# Side-chain swaps in a nanobody against a SurA N-terminal domain protein

The target was a SurA N-terminal domain-containing protein from Actinomycetes, and the sequence used may represent just one domain of it. The binding site was mostly helical, with loops and a short stretch of strand alongside. It mixed hydrophobic side chains with polar ones such as glutamine, asparagine and serine.

Target sequence: MRQQSKSRARLVTAVTTLGAGLLLTGCGSASPGIAARVGDEELTVRQVDQTAEEMCTALGDQFASSSTVLPMSFIRQGTVQLLTLRAQALQIADDYGIEPGSSYENAVAQSRGTTAAMPEDVRDTYLELNTANALATDIVNQIGAIVLEDNGVADPTDEEITQAGADAFNQWPDANGVDIDPRYGLESVDGVLTPVDTNTSFAVSDIAKSGLTSEPDASYSATLPLTQRCG

The binder was a 118-residue nanobody, numbered here sequentially along its chain and not by an antibody scheme.

Starting nanobody: QVQLQESGGGLVQPGGSLRLSCAASGSTLNILVMGWYRQVPGKERELVATITRDGGTNFADSARGRFTISRGNAKNTVYLQMNNLKPEDTAVYYCWSLSLSRFRDGTWGQGTQVTVSS

The predicted pose of the binder on its target:
Amino acid sequence: MRQQSKSRARLVTAVTTLGAGLLLTGCGSASPGIAARVGDEELTVRQVDQTAEEMCTALGDQFASSSTVLPMSFIRQGTVQLLTLRAQALQIADDYGIEPGSSYENAVAQSRGTTAAMPEDVRDTYLELNTANALATDIVNQIGAIVLEDNGVADPTDEEITQAGADAFNQWPDANGVDIDPRYGLESVDGVLTPVDTNTSFAVSDIAKSGLTSEPDASYSATLPLTQRCG
Amino acid sequence: QVQLQESGGGLVQPGGSLRLSCAASGSTLNILVMGWYRQVPGKERELVATITRDGGTNFADSARGRFTISRGNAKNTVYLQMNNLKPEDTAVYYCWSLSLSRFRDGTWGQGTQVTVSS
Repeated sequence: MRQQSKSRARLVTAVTTLGAGLLLTGCGSASPGIAARVGDEELTVRQVDQTAEEMCTALGDQFASSSTVLPMSFIRQGTVQLLTLRAQALQIADDYGIEPGSSYENAVAQSRGTTAAMPEDVRDTYLELNTANALATDIVNQIGAIVLEDNGVADPTDEEITQAGADAFNQWPDANGVDIDPRYGLESVDGVLTPVDTNTSFAVSDIAKSGLTSEPDASYSATLPLTQRCG
Repeated sequence: QVQLQESGGGLVQPGGSLRLSCAASGSTLNILVMGWYRQVPGKERELVATITRDGGTNFADSARGRFTISRGNAKNTVYLQMNNLKPEDTAVYYCWSLSLSRFRDGTWGQGTQVTVSS
């Protein structure tokens, strides 16, 4: 039970080294603050904050056209979800000795076509996050086929493949670890990062008609300082 | 990917009511906003109402006071209650969602026809 401190020191050192290297090439700050650990990779608070700001910028036209204002905390939460999903998918691909396939490559090409409407300096960040689900789906289907073949299943259906892959994908954190700083309001439910149930569940009822969900036209987000809102 | 399925459209007399439903499925954990647009043939889609994940709502002027929007978190479902319907509310109503991972134009449902006719 002793000497876990050596593992934690190495993990912190690796995160600091990786984070410092990345931040030095992009921003110049090396202060470690850990937003998430996904297997052998760590995401810093600074990476999440910067990525979330870039995503807010990338979404600007959509928020304007839908008259939407959101707390930046929602953007940061979603950013952590997508970055951890991507990190997990890539590590699983490496574990199985596979690479992202044509369905992912097609999604990247399609997503790149949509970036023309956003500022150039946020396009790569948008592309990375916007394709995270496609990446995970591609890996799920590849590993599902492998798992079923290893189990002797002949001619599996697409649904069987996806289910087997999803099961393996969602069980991966049990053996490898996924830890998220509580500030992001996420918990793991069956291997999927899910917002903590605070005000995300409503009964289907007439309560929403009474204004329970509302300031009428002033969303809660519109009352926040500019640094804490997106839109 | 997020998939949206609408229901509840139909034919109604002026002054009547309809309740539209939209269920989201697939990768729904990153949905930030859901809502409704409508389209009259030959015109652009126009915003009707939106609801954010934290419950903030917004309404077009034409809908304010007559329509309400609500969200059932357990099902990732959004409802549009339309009261005191008028002939000018006749349109195809589209469910729409915006997620962090699919934001250009959002994700659209296939639409449901609402017809307000005397």

All structures and changes in binding described here were computed, not measured. Each mutant carried one swap and was compared with the parent sequence, meaning the best design up to that point.

## CDR1 and CDR2 at the target surface

Against the parent sequence, N30→S in CDR1 likely lost on binding. The binder's N30 had hydrogen-bonded to target Q81 and packed against target L82. Serine only grazed those residues and target G78. The pose also shifted, and binder L100 lost its contact with target I75. Serine can form hydrogen bonds, but it is shorter than asparagine and probably could not reach the same partner. The parent kept N30.

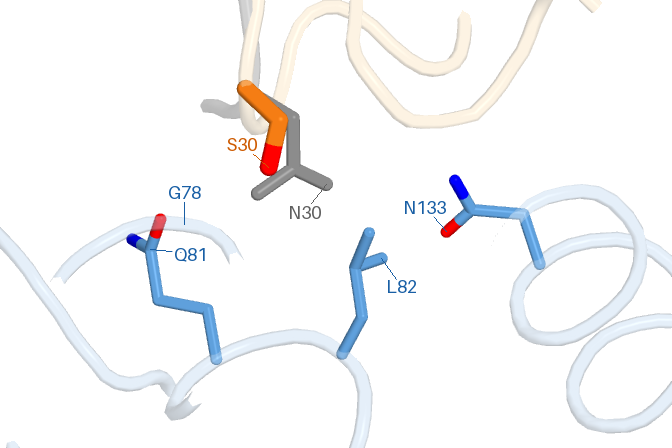
N30→S near target G78, Q81, L82 and N133, with the old side chain in gray, the new one in orange and target residues in blue. Only one of the repeated predictions is pictured each time, with dashes for its possible hydrogen bonds; the text goes by what most predictions agree on, which may be fewer bonds.

D54→Y in CDR2 likely made the nanobody a much looser binder than the parent sequence. The aspartate had rested against target F74 and hydrogen-bonded to target S221. An aromatic ring might seem a natural partner for phenylalanine, but tyrosine is far bulkier than aspartate and lacks its charge. The mutant could not be placed on the target with confidence, so neither difference could be singled out. D54 stayed.

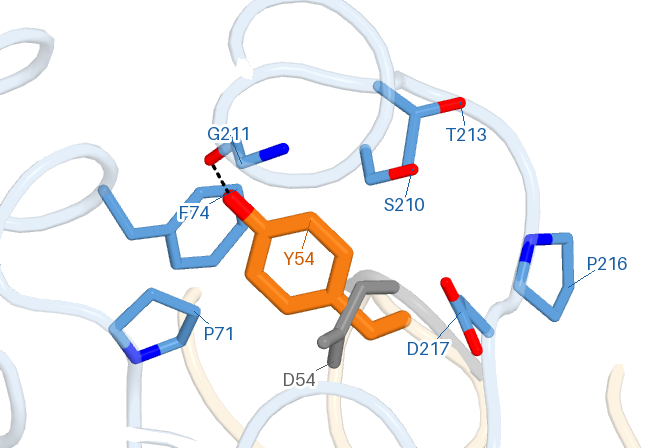
D54→Y with target P71, F74, S210, G211, T213, P216 and D217.

The binder bearing L29→N in CDR1 outperformed the parent sequence in predicted binding. Leucine had only brushed target Q81, V192 and L193, whereas asparagine formed a hydrogen bond to the backbone of target L193. Even a hydrophobic residue has polar backbone atoms, and an amide that pairs with them can apparently be worth more than a loosely fitted leucine. Binder L100 again lost its contact with target I75, which suggested that this contact was dispensable. N29 was carried forward in the new parent.

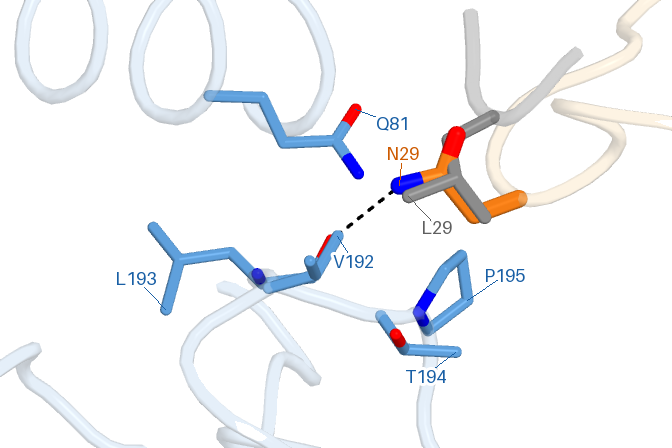
L29→N beside target Q81, V192, L193, T194 and P195.

For G55→A in CDR2, the predicted call was essentially no change in binding. Glycine had made no lasting contact with the target, and the added methyl group just reached target S219. Elsewhere, binder R104 gained a backbone hydrogen bond with target Q62. Neither addition brought a net benefit. The position seemed to have room for a small side chain but little use for one, and the parent kept G55.

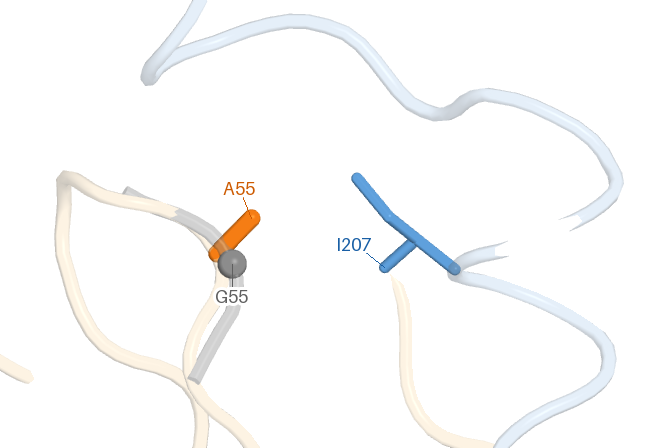
G55→A with target I207.

The V33→N variant, set against the parent sequence, was predicted to be a far weaker binder. This CDR1 valine had packed against target T68, in a loop between helices. Asparagine is similar in size, but it replaces a branched hydrocarbon surface with an amide that is costly to bury without hydrogen-bond partners. That may have been the trouble, although the modelled complex was too uncertain to show it. V33 was retained.

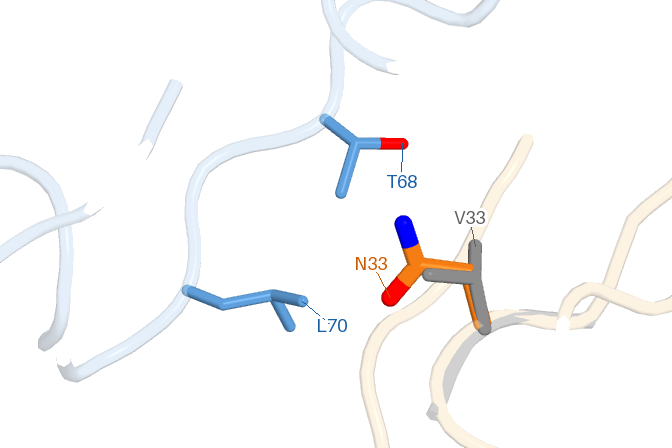
V33→N, with the variant laid onto the earlier design's pose, near target T68 and L70.

The computed expectation for R53→G in CDR2 was that it greatly weakened binding. Arginine had done two jobs, lying against target F74 and hydrogen-bonding to target Q77. Its long chain and flat, charged tip suit an aromatic ring with a polar neighbor. Glycine offers no side chain for either job and also makes a loop more flexible. No reliable binding arrangement emerged for the mutant, and R53 stayed.

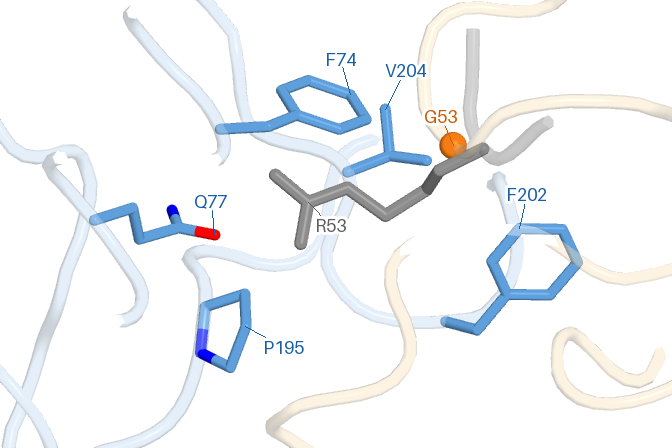
R53→G with target F74, Q77, P195, F202 and V204.

Against the parent sequence, L32→F in CDR1 likely lost on binding by a wide margin. Leucine had packed against target L70, near other hydrophobic target residues such as F74 and I75. Phenylalanine preserved the hydrophobic character but introduced a larger, rigid ring. A poor fit of shape was a plausible cause, though the mutant's position on the target remained unresolved. The parent kept L32.

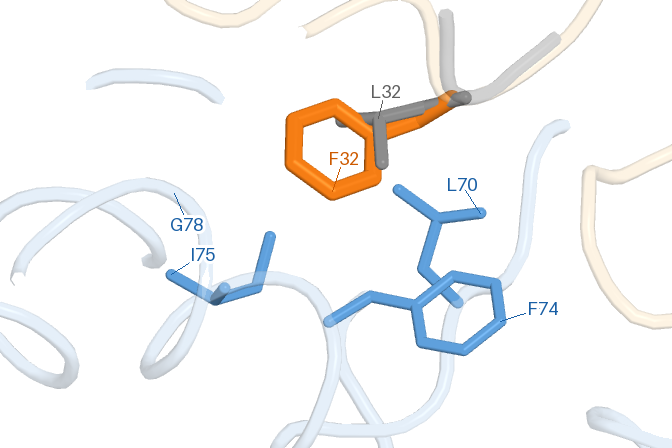
L32→F among target L70, F74, I75 and G78.

## The flank of CDR3 and the tip of CDR2

R104→A in CDR3 likely made the nanobody a tighter binder than the parent sequence. In the parent, arginine had leaned on target Q110 without a steady hydrogen bond. Alanine packed against target T114 instead. A long, charged side chain gives up motion and some of its surrounding water at an interface, and this one may have earned too little in return. A methyl group could make contact at lower cost. A104 joined N29 in the new parent.

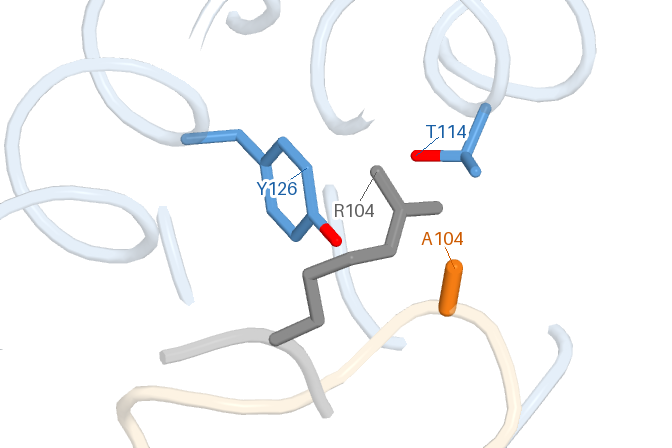
R104→A, with the old binder laid onto the new pose, near target T114 and Y126.

The binder bearing R53→S fell far short of the parent sequence in predicted binding. Serine still packed against target F74, but the hydrogen bond to target Q77 was gone and the pose shifted. Binder D54 also lost its hydrogen bond to the backbone of target S221, and binder N58 came away from target S67. Together with the glycine mutant, this suggested that arginine's reach helped seat the whole of CDR2. R53 remained in place.

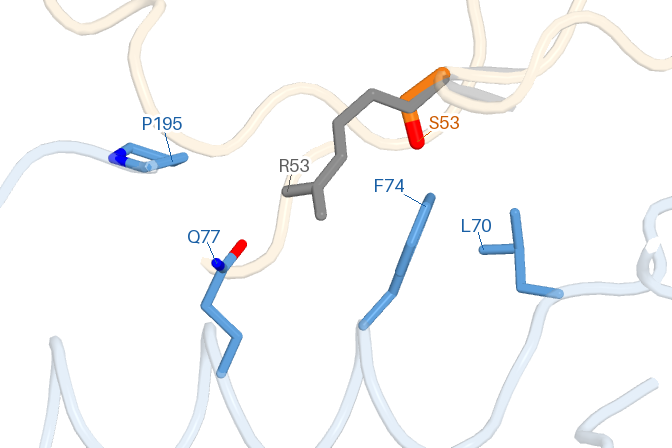
R53→S with target L70, F74, Q77 and P195.

For D54→V, the predicted call was sharply reduced binding. Valine kept the contact with target F74, but its side chain could not replace aspartate's hydrogen bond to the backbone of target S221, and the pose moved. Both a large aromatic residue and a small aliphatic one had now fared badly here. The simplest inference was that the position depended on aspartate's compact, charged hydrogen-bond acceptor, and that touching F74 was not enough. D54 was kept.

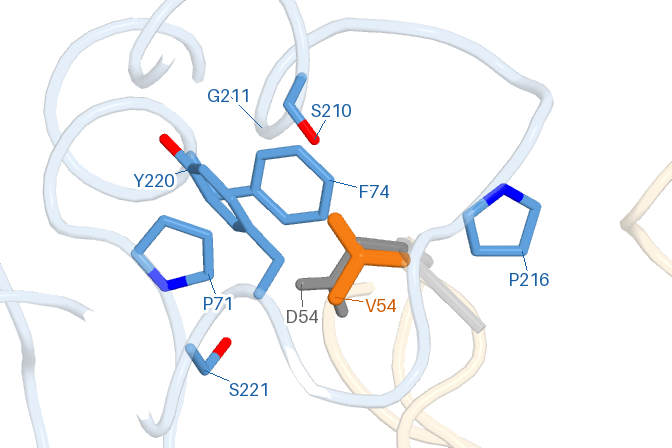
D54→V with target P71, F74, S210, G211, P216, Y220 and S221.

## CDR3 and its neighbors in CDR1

The F103→P variant, set against the parent sequence, was predicted to be a far stronger binder. In CDR3, phenylalanine had packed against target L59 and Y126 and made a backbone hydrogen bond with target Q62. Proline gave these up and barely reached Y126, so its own contacts did not explain the result.

The gains appeared in CDR1. Binder N30 picked up packing against target L82 and a hydrogen bond to target N133, while binder L32 gained contact with target I75. Proline restricts the backbone, and it may have held CDR3 in a shape that let the neighboring loop settle more closely. Removing the bulky ring could also have helped. P103 was carried forward with N29 and A104.

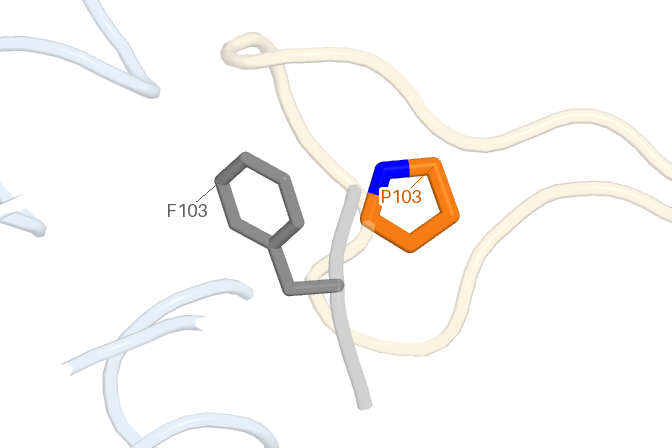
F103→P, with the old binder laid onto the new pose and no target residue close enough to be drawn.

The computed expectation for N30→S, now made in this newer parent, was that it weakened binding. Here asparagine had hydrogen-bonded to target Q81 and N133 and packed against target L82. Serine kept only a faint contact with Q81. New backbone hydrogen bonds, from binder S101 to target N130 and from binder A104 to target Y126, did not make up the difference. The same result in two backgrounds supported a need for asparagine's length and amide group, and N30 stayed.

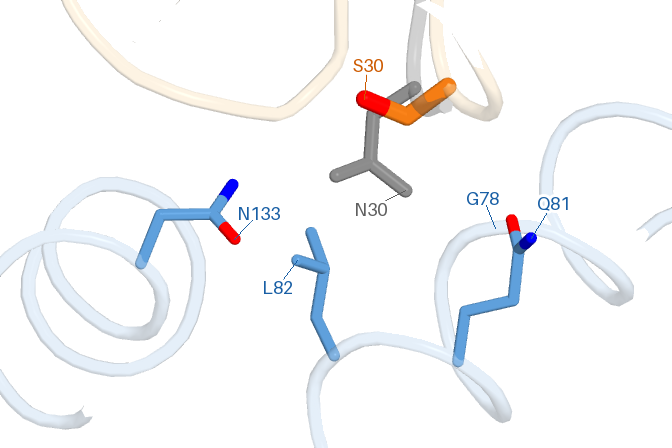
N30→S in the newer parent, near target G78, Q81, L82 and N133.

Against the parent sequence, G106→P in CDR3 likely tied on binding. Glycine had had no regular target partner, while proline packed against target Q62 and the pose shifted. Binder L32 and L98 gained contact with target L59, and binder S101 with target L82. In exchange, binder N30 and S101 lost their hydrogen bonds to target N133, and binder R102 left target A107. The gains and losses appeared to cancel, so the parent kept G106.

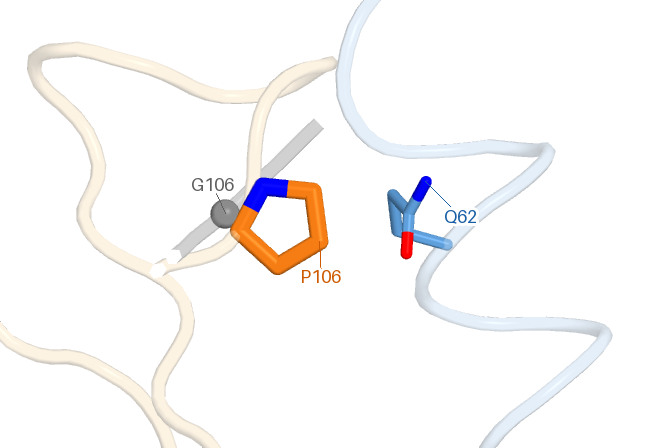
G106→P beside target Q62.

S99→N in CDR3 likely made the nanobody a much looser binder than the parent sequence. Serine had only skimmed target L59, and asparagine made no lasting target contact, yet the pose changed. Binder R102 gained a backbone hydrogen bond with target N130 but lost its packing against target A107 and its hydrogen bond to target Q110. Binder N30 also lost its bond to target N133. The small serine may have supported the shape of the loop in a way that asparagine could not. S99 was retained.

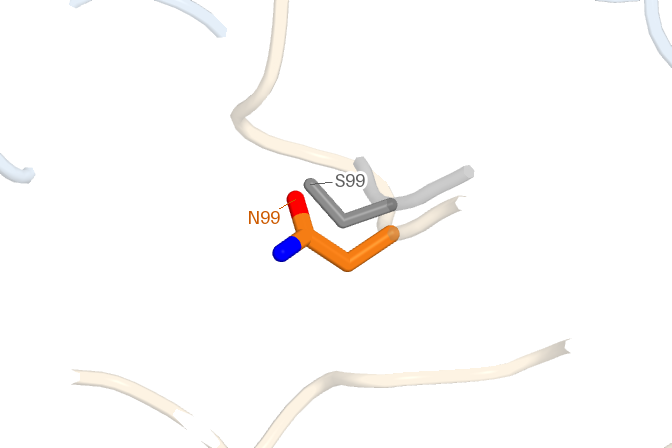
S99→N, with no target residue close enough to be drawn.

The binder bearing L32→I badly underperformed the parent sequence in predicted binding. Leucine had nestled against target F63, L70 and I75. Isoleucine kept F63 and L70 but traded I75 for F74. The pose shifted, with binder L100 leaving target L82 and the binder's framework T68 meeting target S210. Isoleucine has the same atoms as leucine but branches closer to the backbone. Taken with the phenylalanine mutant, this implied that the spot was selective for shape as well as hydrophobicity. L32 stayed.

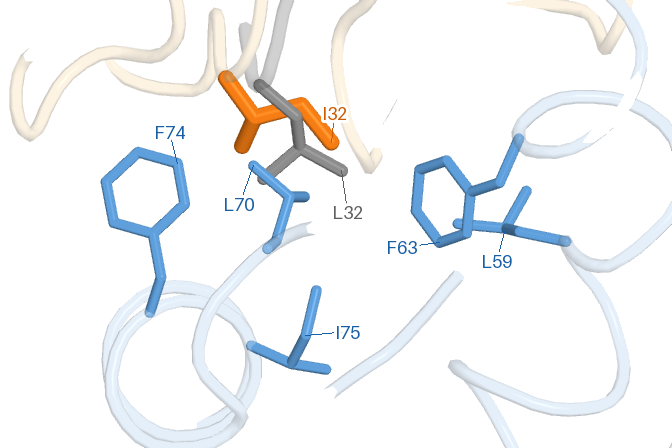
L32→I among target L59, F63, L70, F74 and I75.

## The interface as a whole

The best design overall carried L29→N + F103→P + R104→A. It was predicted to bind far better than the starting nanobody, and its interface was modelled with confidence.

Final nanobody: QVQLQESGGGLVQPGGSLRLSCAASGSTNNILVMGWYRQVPGKERELVATITRDGGTNFADSARGRFTISRGNAKNTVYLQMNNLKPEDTAVYYCWSLSLSRPADGTWGQGTQVTVSS

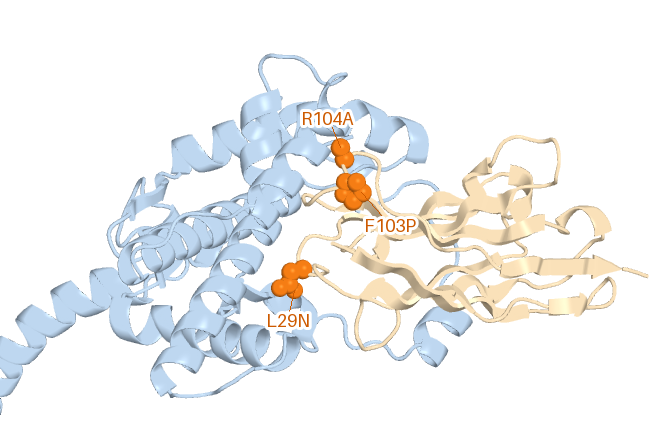
The whole final complex, with the target in pale blue, the binder in pale orange and the side chains that differ from the start as orange spheres.

The predictions favored a closely fitted hydrophobic center, with binder L32 against target F63, L70 and I75, and binder V33 against target T68. Binder W96, L98 and L100 extended this packing to target S66, Q62, F63, M55, G78 and L82. Those positions were never varied, nor were binder S101 and R102, which hydrogen-bonded to target N133, Q110 and N130, so their ideal side chains remained unknown.

Around that center, the predictions favored polar side chains of the right reach: binder N30 for target Q81 and N133, binder R53 for target Q77, and binder D54 for target S221, with the latter two also resting on target F74. Asparagine was preferred to leucine at binder position 29, although its bond to target L193 was not among the steady contacts of the final model. In CDR3, compact residues did best, with serine at 99, proline at 103 and alanine at 104, the last finally lying against target Y126.

The changes to avoid, on these predictions, were shortening binder N30 or R53, replacing D54 with a hydrophobic or aromatic residue, putting an amide at 33 or 99, and altering the size or branching of L32.